# Side-chain swaps in a minibinder against a bacterial diguanylate cyclase

The target is a bacterial diguanylate cyclase: MMTANEGIPVVLIVDDVPTNIKVLANALRHEYRVKVASRGEDALRGARLEPQPDLILLDVMMPEMDGYEVCRRLKSDPVTEFIPVIFITARDTDEDQELGFNLGCVDYITKPFSLPIAKARIRTHLRLKRQTDALERLSHIDQLTGLANRRQLVTTFGMEFKRAAREGLPLSVLIVDIDHFKDYNDHYGHGAGDVCLCQVALSLMKSLSRPGDLVTRYGGEEFVVLLPATNRADAYALGERLRENILQLNIPHAFSSSAPVVSVSIGGTTADTLIDADSPESLLERADKMLYRAKEMGRNRTVFTTT

The starting minibinder: SPIAIARIFLQKYEEAKRKHGGNLIKALREHIEQLRDIRDNSRNPFERRVANIMYRDSQEALRELEEEARR

Predicted starting complex, target first:
Amino acid sequence: MMTANEGIPVVLIVDDVPTNIKVLANALRHEYRVKVASRGEDALRGARLEPQPDLILLDVMMPEMDGYEVCRRLKSDPVTEFIPVIFITARDTDEDQELGFNLGCVDYITKPFSLPIAKARIRTHLRLKRQTDALERLSHIDQLTGLANRRQLVTTFGMEFKRAAREGLPLSVLIVDIDHFKDYNDHYGHGAGDVCLCQVALSLMKSLSRPGDLVTRYGGEEFVVLLPATNRADAYALGERLRENILQLNIPHAFSSSAPVVSVSIGGTTADTLIDADSPESLLERADKMLYRAKEMGRNRTVFTTT
Amino acid sequence: SPIAIARIFLQKYEEAKRKHGGNLIKALREHIEQLRDIRDNSRNPFERRVANIMYRDSQEALRELEEEARR
């Protein structure tokens, strides 16, 4: 197993009560390098400064900027978004815990807590993070959704492009993008957004029945579907099936202007006969232009290049 | 996902804690047996991997709690 960092893991403790910081720091300093912050702004700065934390312990109840807002900002910043956050706090209702997970924390520990239990949870999340990062670097699989990742797409697309060109077969590509996903995350939290991504990913995968078809997570909210030996009519019909199946998940999206539930826009292209000027990149570019048009036309639709 | 699996297993610990009236040693012993069963018997390789990690960390926590109780 490959590790991301051979050094001692860094843990940031965020709590406005000095005795709470001291208790946790004393318990953890024998295994970890400990950073401390007593206010939300200091926590955000500490999360960015080297050495960056490998994990953050975060109290909710703090003056001016509470732990929920700290977590929201951490998960919205590309520099800090992948740092696991554990809430340790007196806030203990089911609603409080659900809010924390929807914001993107990995665990929620209520006070009063046992130090041995808290230490075990820290170790678990550090190990899970390390293993997930290592698998993602070596793997063709997106660890959030379980779909093939961008690396797998590049490899497979290259092979299928060459095959289609050699054999004179059609090749179709779809780009699927979740409508108003930034608004979804802004209102429901990045944790809820991750659940939504997983639900959409599963729906896309289940909608493909042929062994040669590939669905990948290409970007944050974008998926690419590669359809070997598939003409325009069949690819369009599949795009509509994908779109309708996602609507039928009935995931509420109160902040979408396109539908009362989560929907997708799909851009597609088919190359009936590949020519020397074509490339996997040019096909993706054509599909992306159609995706843009789908969004301009009001979203929640499939648009293809014309014959 | 491994994080979602870990959340489910941690919820089972919280249930065991409530079942045993907050007795951490009894709750953790029950949870360790649940994790061992999942590690050894689940058909889901992600569940087996997460359960093994949590099993090891929970055994260490149990040892510490038992030492505290003797002092």

All structures and outcomes here are computed predictions rather than measurements, and real binding may differ.

## Around the target's P116, I117 and T124

L28, on the binder's second helix, rests against the target's I117. Does L28R cost us any predicted binding?

Yes, a great deal, and the starting design remains the incumbent, the best so far. The mutant cannot be placed on the target with confidence. A long, charged arginine is probably a poor partner for the hydrocarbon side chain of isoleucine.

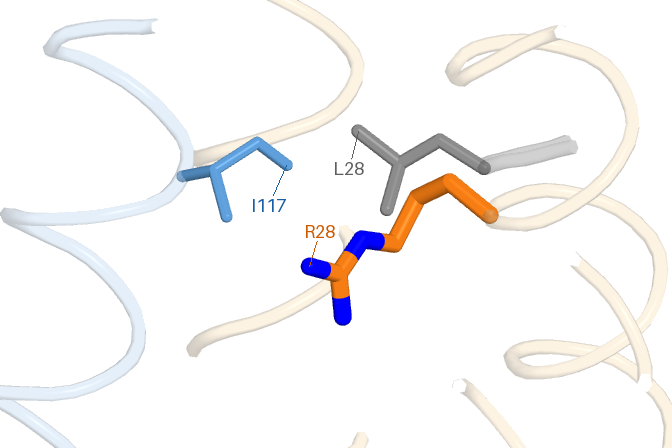
L28R beside the target's I117, with the old side chain in gray, the new one in orange and target residues in blue. In every panel, a dashed line is a polar contact in that particular model; the text goes by what most predictions agree on, which may be fewer bonds.

On the binder's third helix, L65 lies against the target's P116. Does the L65H mutant lose predicted affinity?

Yes, it loses heavily, and no reliable bound arrangement emerges. Proline's ring offers a nonpolar surface, which leucine likely covers better than a flat, polar histidine can.

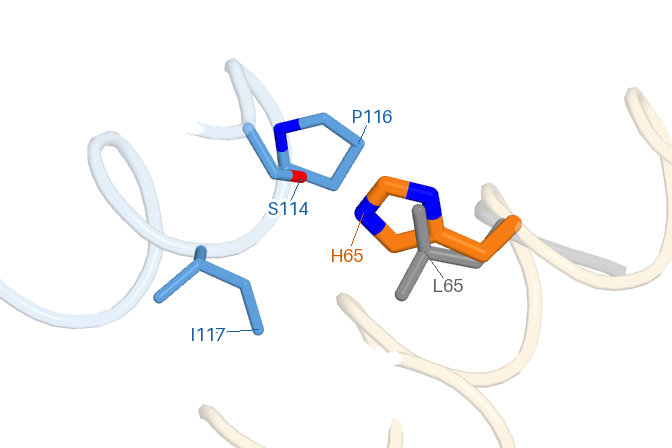
L65H laid onto the earlier design's pose, with the target's S114, P116 and I117.

M54, also on the binder's third helix, only grazes the target's T124. Does M54N raise predicted binding?

It doesn't; it lowers it, and the binder's placement becomes uncertain. So faint a contact hardly explains the loss. Methionine may support the binder's own fold, whereas asparagine is shorter, polar and less comfortable in a helix.

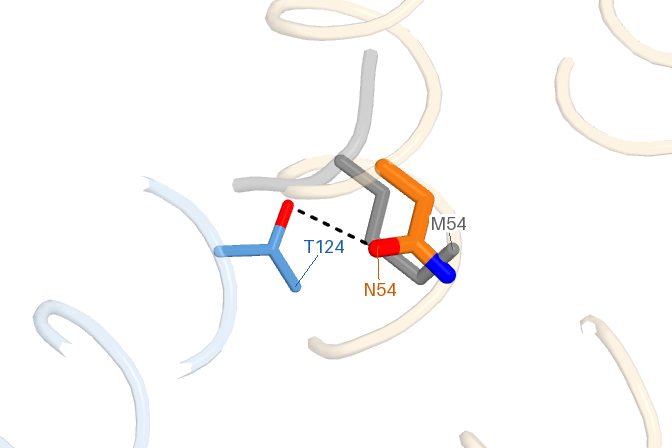
M54N with the target's T124.

Y13, on the binder's first helix, brushes the target's I117 and R121. How is Y13D expected to compare with the incumbent?

Binding is likely to be severely impaired. The mutant has no dependable docking position, even though aspartate could in principle pair with arginine. Removing a large ring and putting a charge near I117 may disrupt the local nonpolar packing.

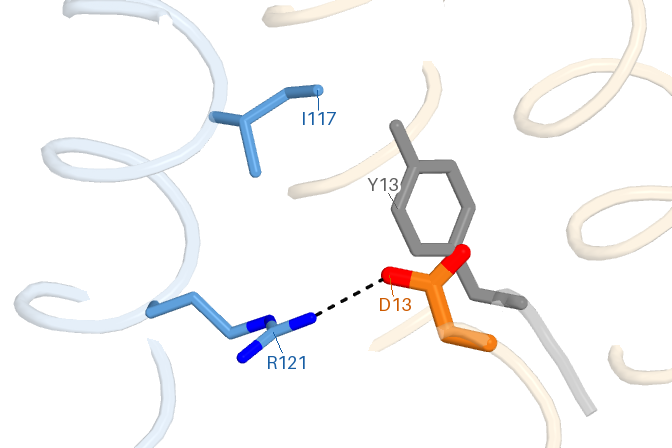
Y13D with the target's I117 and R121.

Back at the binder's L28, which meets the target's I117, is L28F a predicted gain, a loss or neutral?

A large loss, so the starting design is still the incumbent. No trustworthy pose is found. Since phenylalanine is hydrophobic and fares badly just as arginine does, the position seems to depend on leucine's size and shape as well as its greasiness.

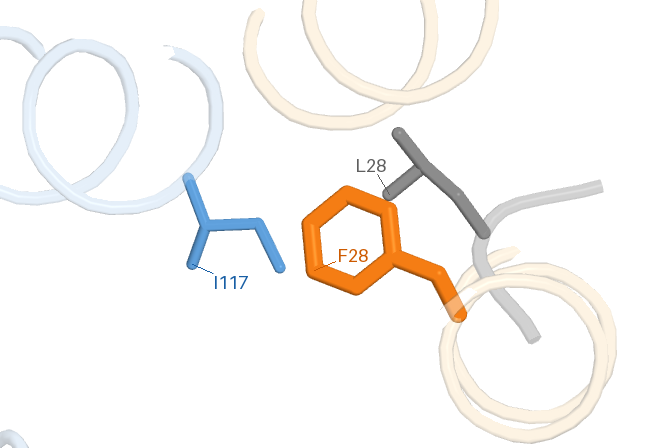
L28F with the target's I117.

## Near the target's L128 and Q131

P2, at the start of the binder's first helix, makes only glancing contact with the target's L128 and T132. What happens to predicted binding if we go with P2L?

It improves, and this mutant becomes the incumbent. The new leucine settles against the target's L128 and Q131. It probably reaches a surface that proline's compact ring leaves mostly uncovered.

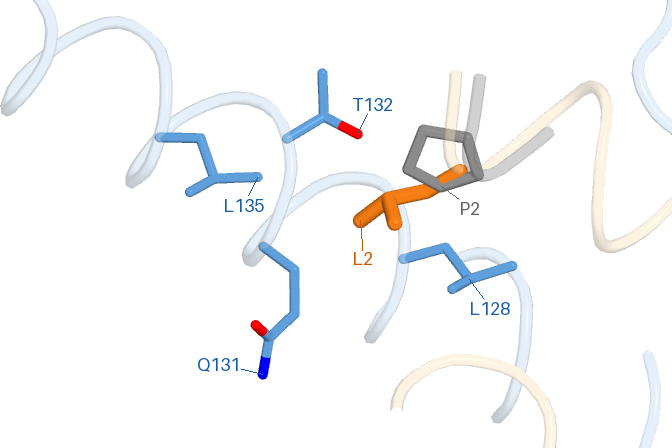
P2L with the target's L128, Q131, T132 and L135.

In this incumbent, R49 on the third helix forms a hydrogen bond with the target's Q131. Does R49L cost us anything in modelled binding?

No, it gains binding, and R49L is carried forward alongside P2L. Leucine gives up the hydrogen bond and only skims Q131, so the contacts don't explain the gain. An exposed hydrogen bond may be worth little when water can satisfy both partners.

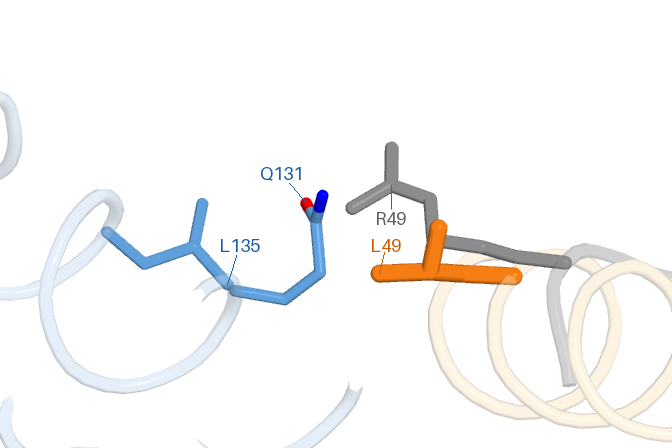
R49L with the target's Q131 and L135.

## Along the binder's third helix

The binder's E60 has just a marginal contact with the target's R123. Does the E60P mutant lose affinity in the prediction?

Yes, affinity falls sharply. The proline lightly touches the target's R127, while other contacts disappear: the salt bridges from binder E14 to target R121 and from binder E64 to target K119, and the packing of binder L28 against target I117. Proline lacks the backbone hydrogen that a helix needs, so it probably distorts the helix and shifts the binding face.

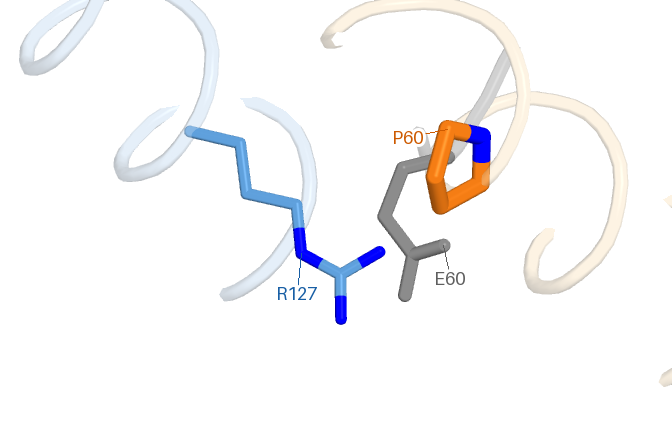
E60P with the target's R127, the old binder laid onto the new pose.

The binder's D57 nestles against the target's A120 and R123, hydrogen-bonds to the backbone and side chain of T124, and forms a salt bridge with R127. Is D57H expected to raise binding?

It isn't; it lowers it drastically, leaving no convincing bound pose. Histidine is bulkier and lacks the negative charge, so it presumably cannot reproduce the polar network built around aspartate's carboxylate.

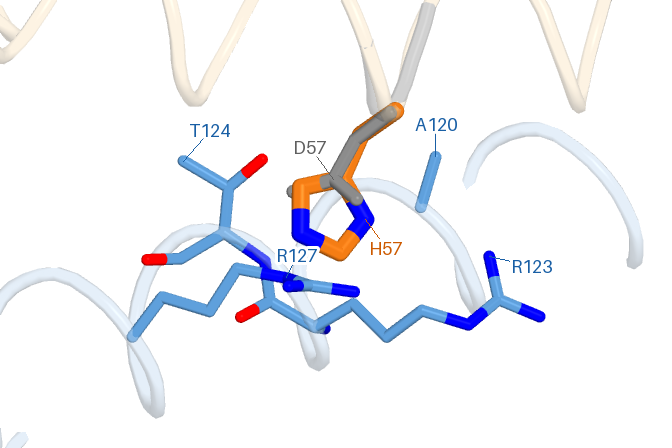
D57H laid onto the earlier design's pose, with the target's A120, R123, T124 and R127.

One turn along, the binder's A61 sits against the target's P116. What is the expected outcome of A61R relative to the incumbent?

Binding is likely to be far weaker, and the mutant cannot be docked with any certainty. Alanine probably lets the two helices approach closely, leaving too little room for arginine.

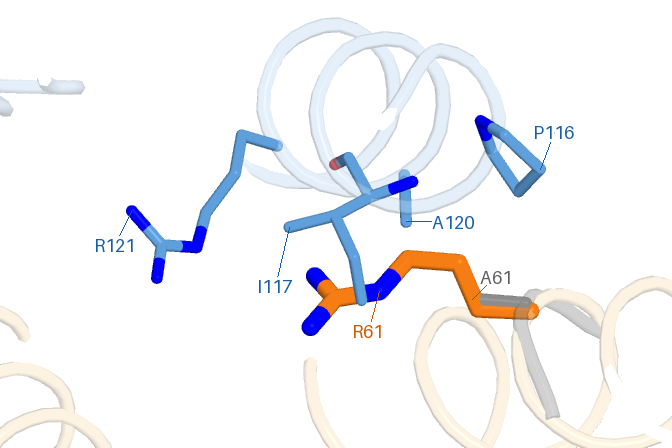
A61R laid onto the earlier design's pose, with the target's P116, I117, A120 and R121.

## The binder's first and second helices

I3, on the binder's first helix, contacts the target's V106 and L128. Does I3F count as a gain, a loss or neutral for computed binding?

A gain, and I3F joins P2L and R49L in the incumbent. Phenylalanine keeps those contacts and also reaches the target's P84, H125 and K129. Its broad ring appears to fill a largely nonpolar hollow that isoleucine only partly occupies.

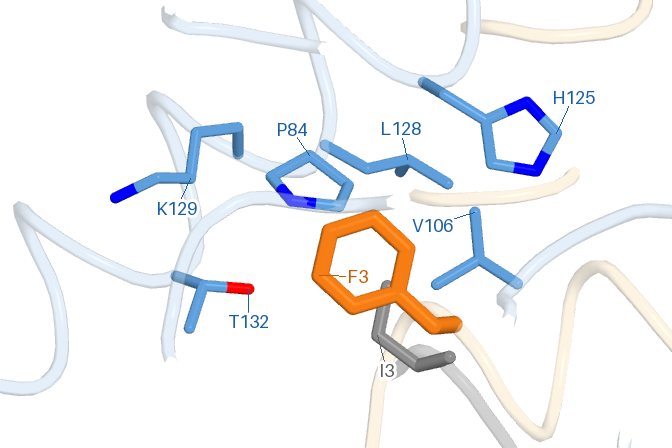
I3F with the target's P84, V106, H125, L128, K129 and T132.

D37, on the binder's second helix, has no lasting contact with the target. What happens to predicted binding with D37E?

Nothing really; it is roughly unchanged, and the swap is not kept. Glutamate makes no consistent contact either. Lengthening a side chain away from the interface while keeping its charge probably changes little for the target.

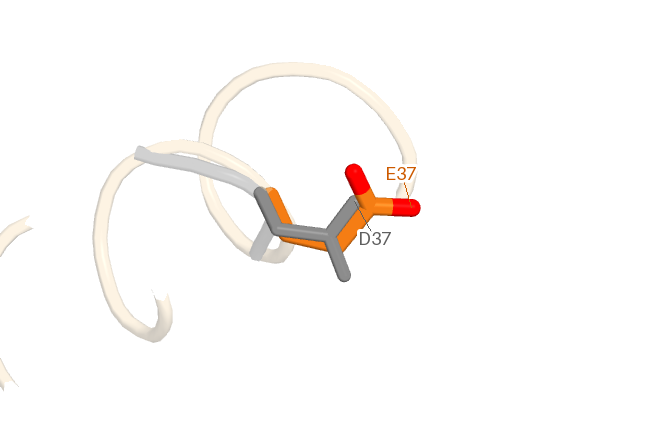
D37E, with no target residue close enough to be drawn.

The binder's Y13 still just skirts the target's I117 and R121. Does Y13F carry a predicted cost in binding?

No cost; binding holds about level, and the incumbent keeps its tyrosine. Phenylalanine leans on the target's I117. Set beside the heavy loss with aspartate, this suggests that the ring matters here and the hydroxyl is dispensable.

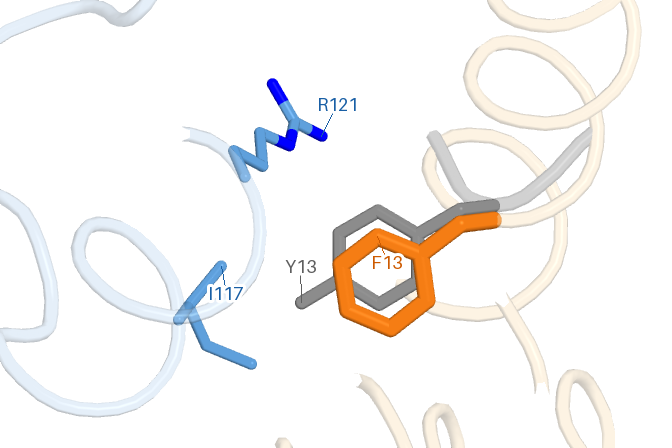
Y13F with the target's I117 and R121.

R7, on the binder's first helix, forms a salt bridge with the target's E98 and lies along its F101. Does the R7Y mutant lose modelled affinity?

Yes, affinity drops. Tyrosine preserves the contact with F101, but the salt bridge is gone. Arginine seems to suit this spot because it offers both a surface for the aromatic ring and a positive charge for the acid.

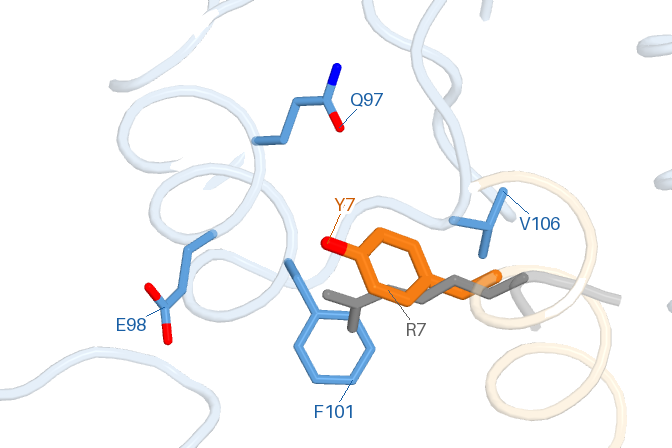
R7Y with the target's Q97, E98, F101 and V106.

## The edges of the interface, by the target's P116 and Q131

In the incumbent, L65 covers the target's P116 and I117. Does L65Y raise computed binding?

It doesn't; it lowers it greatly. Tyrosine meets the target's S114 and P116 but no longer packs against I117, which picks up a contact from the binder's L24. As with histidine, a rigid ring bearing a polar group appears to fit this patch less well than leucine.

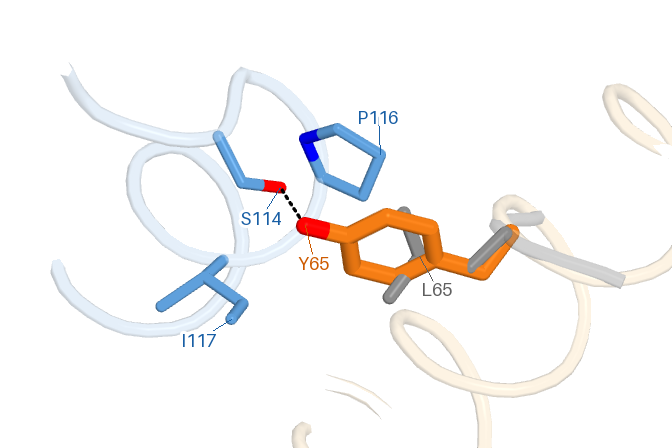
L65Y with the target's S114, P116 and I117.

The binder's neighbouring E64 touches the target's P116 and makes a salt bridge with its K119. How should we expect E64W to fare against the incumbent?

Binding is likely to be much poorer. Tryptophan still contacts P116 but cannot form the salt bridge. The lost charge pairing is a plausible cause, though the added bulk may contribute too.

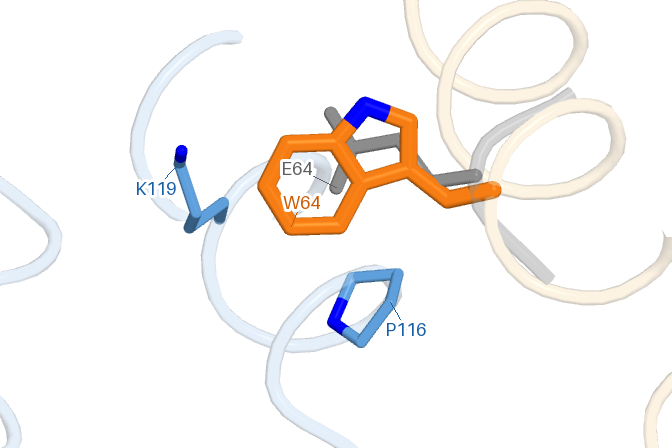
E64W with the target's P116 and K119.

At the other end of the interface, the incumbent's L2 now rests on the target's Q131. Is L2W a gain, a loss or neutral in the prediction?

A large loss, so leucine stays. Tryptophan spreads across the target's L128, Q131 and L135, while the distant target residue I117 loses the binder's L28 and gains its L24. The big ring may tilt the whole binder, adding local contact at the expense of the fit elsewhere.

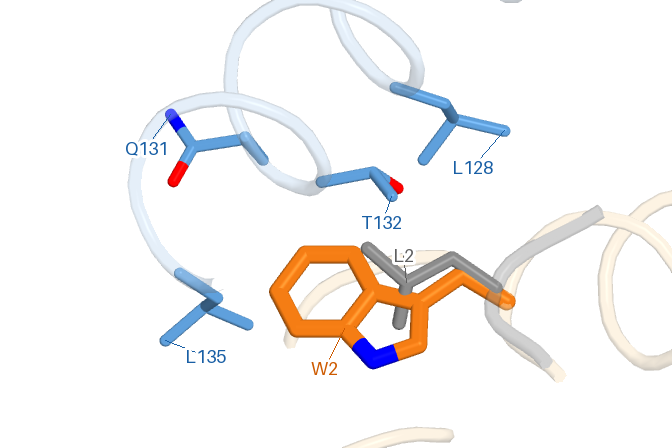
L2W with the target's L128, Q131, T132 and L135.

## The interface as a whole

The best design of the series carries P2L, I3F and R49L. It ranks far above the start in predicted binding, and its interface is modelled with confidence.

Its sequence: SLFAIARIFLQKYEEAKRKHGGNLIKALREHIEQLRDIRDNSRNPFERLVANIMYRDSQEALRELEEEARR

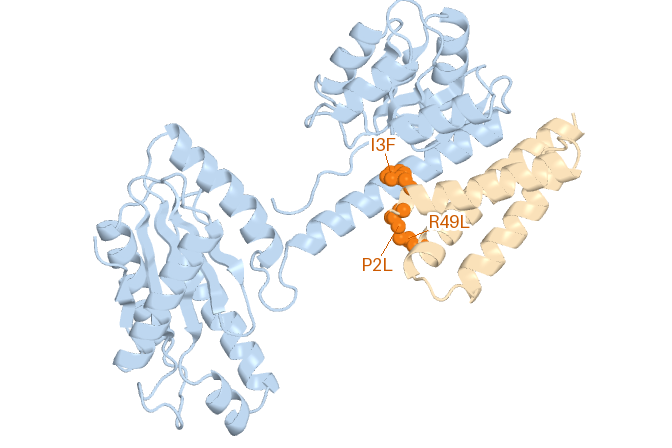
The whole final complex, with the target in pale blue, the binder in pale orange and the side chains that differ from the start as orange spheres.

So what does this target want from a binder?

The predictions favor nonpolar side chains of well-matched size at both ends of the interface. At one end, that means phenylalanine at binder position 3, by the target's V106 and L128, and leucines at 2 and 49, by its Q131. At the other, the target's P116 and I117 suit leucines at binder positions 28 and 65, a small alanine at 61 and an aromatic ring at 13.

They also favor complementary charges: binder D57 at the target's T124 and R127, binder E64 at its K119, and binder R7 at its E98. The binder's L10 and E14 meet target R121, its V50 meets target L128, and its I53 meets target T124 and R127, though no mutant tests these positions.

The predictions disfavor charged or polar replacements for the binder's nonpolar residues, including M54, as well as proline within the third helix and aromatic rings in place of salt bridges. Extra bulk is favored only where there seems to be room: a ring helps at binder position 3, while those tried at 2, 28 and 65 are all expected to weaken binding greatly.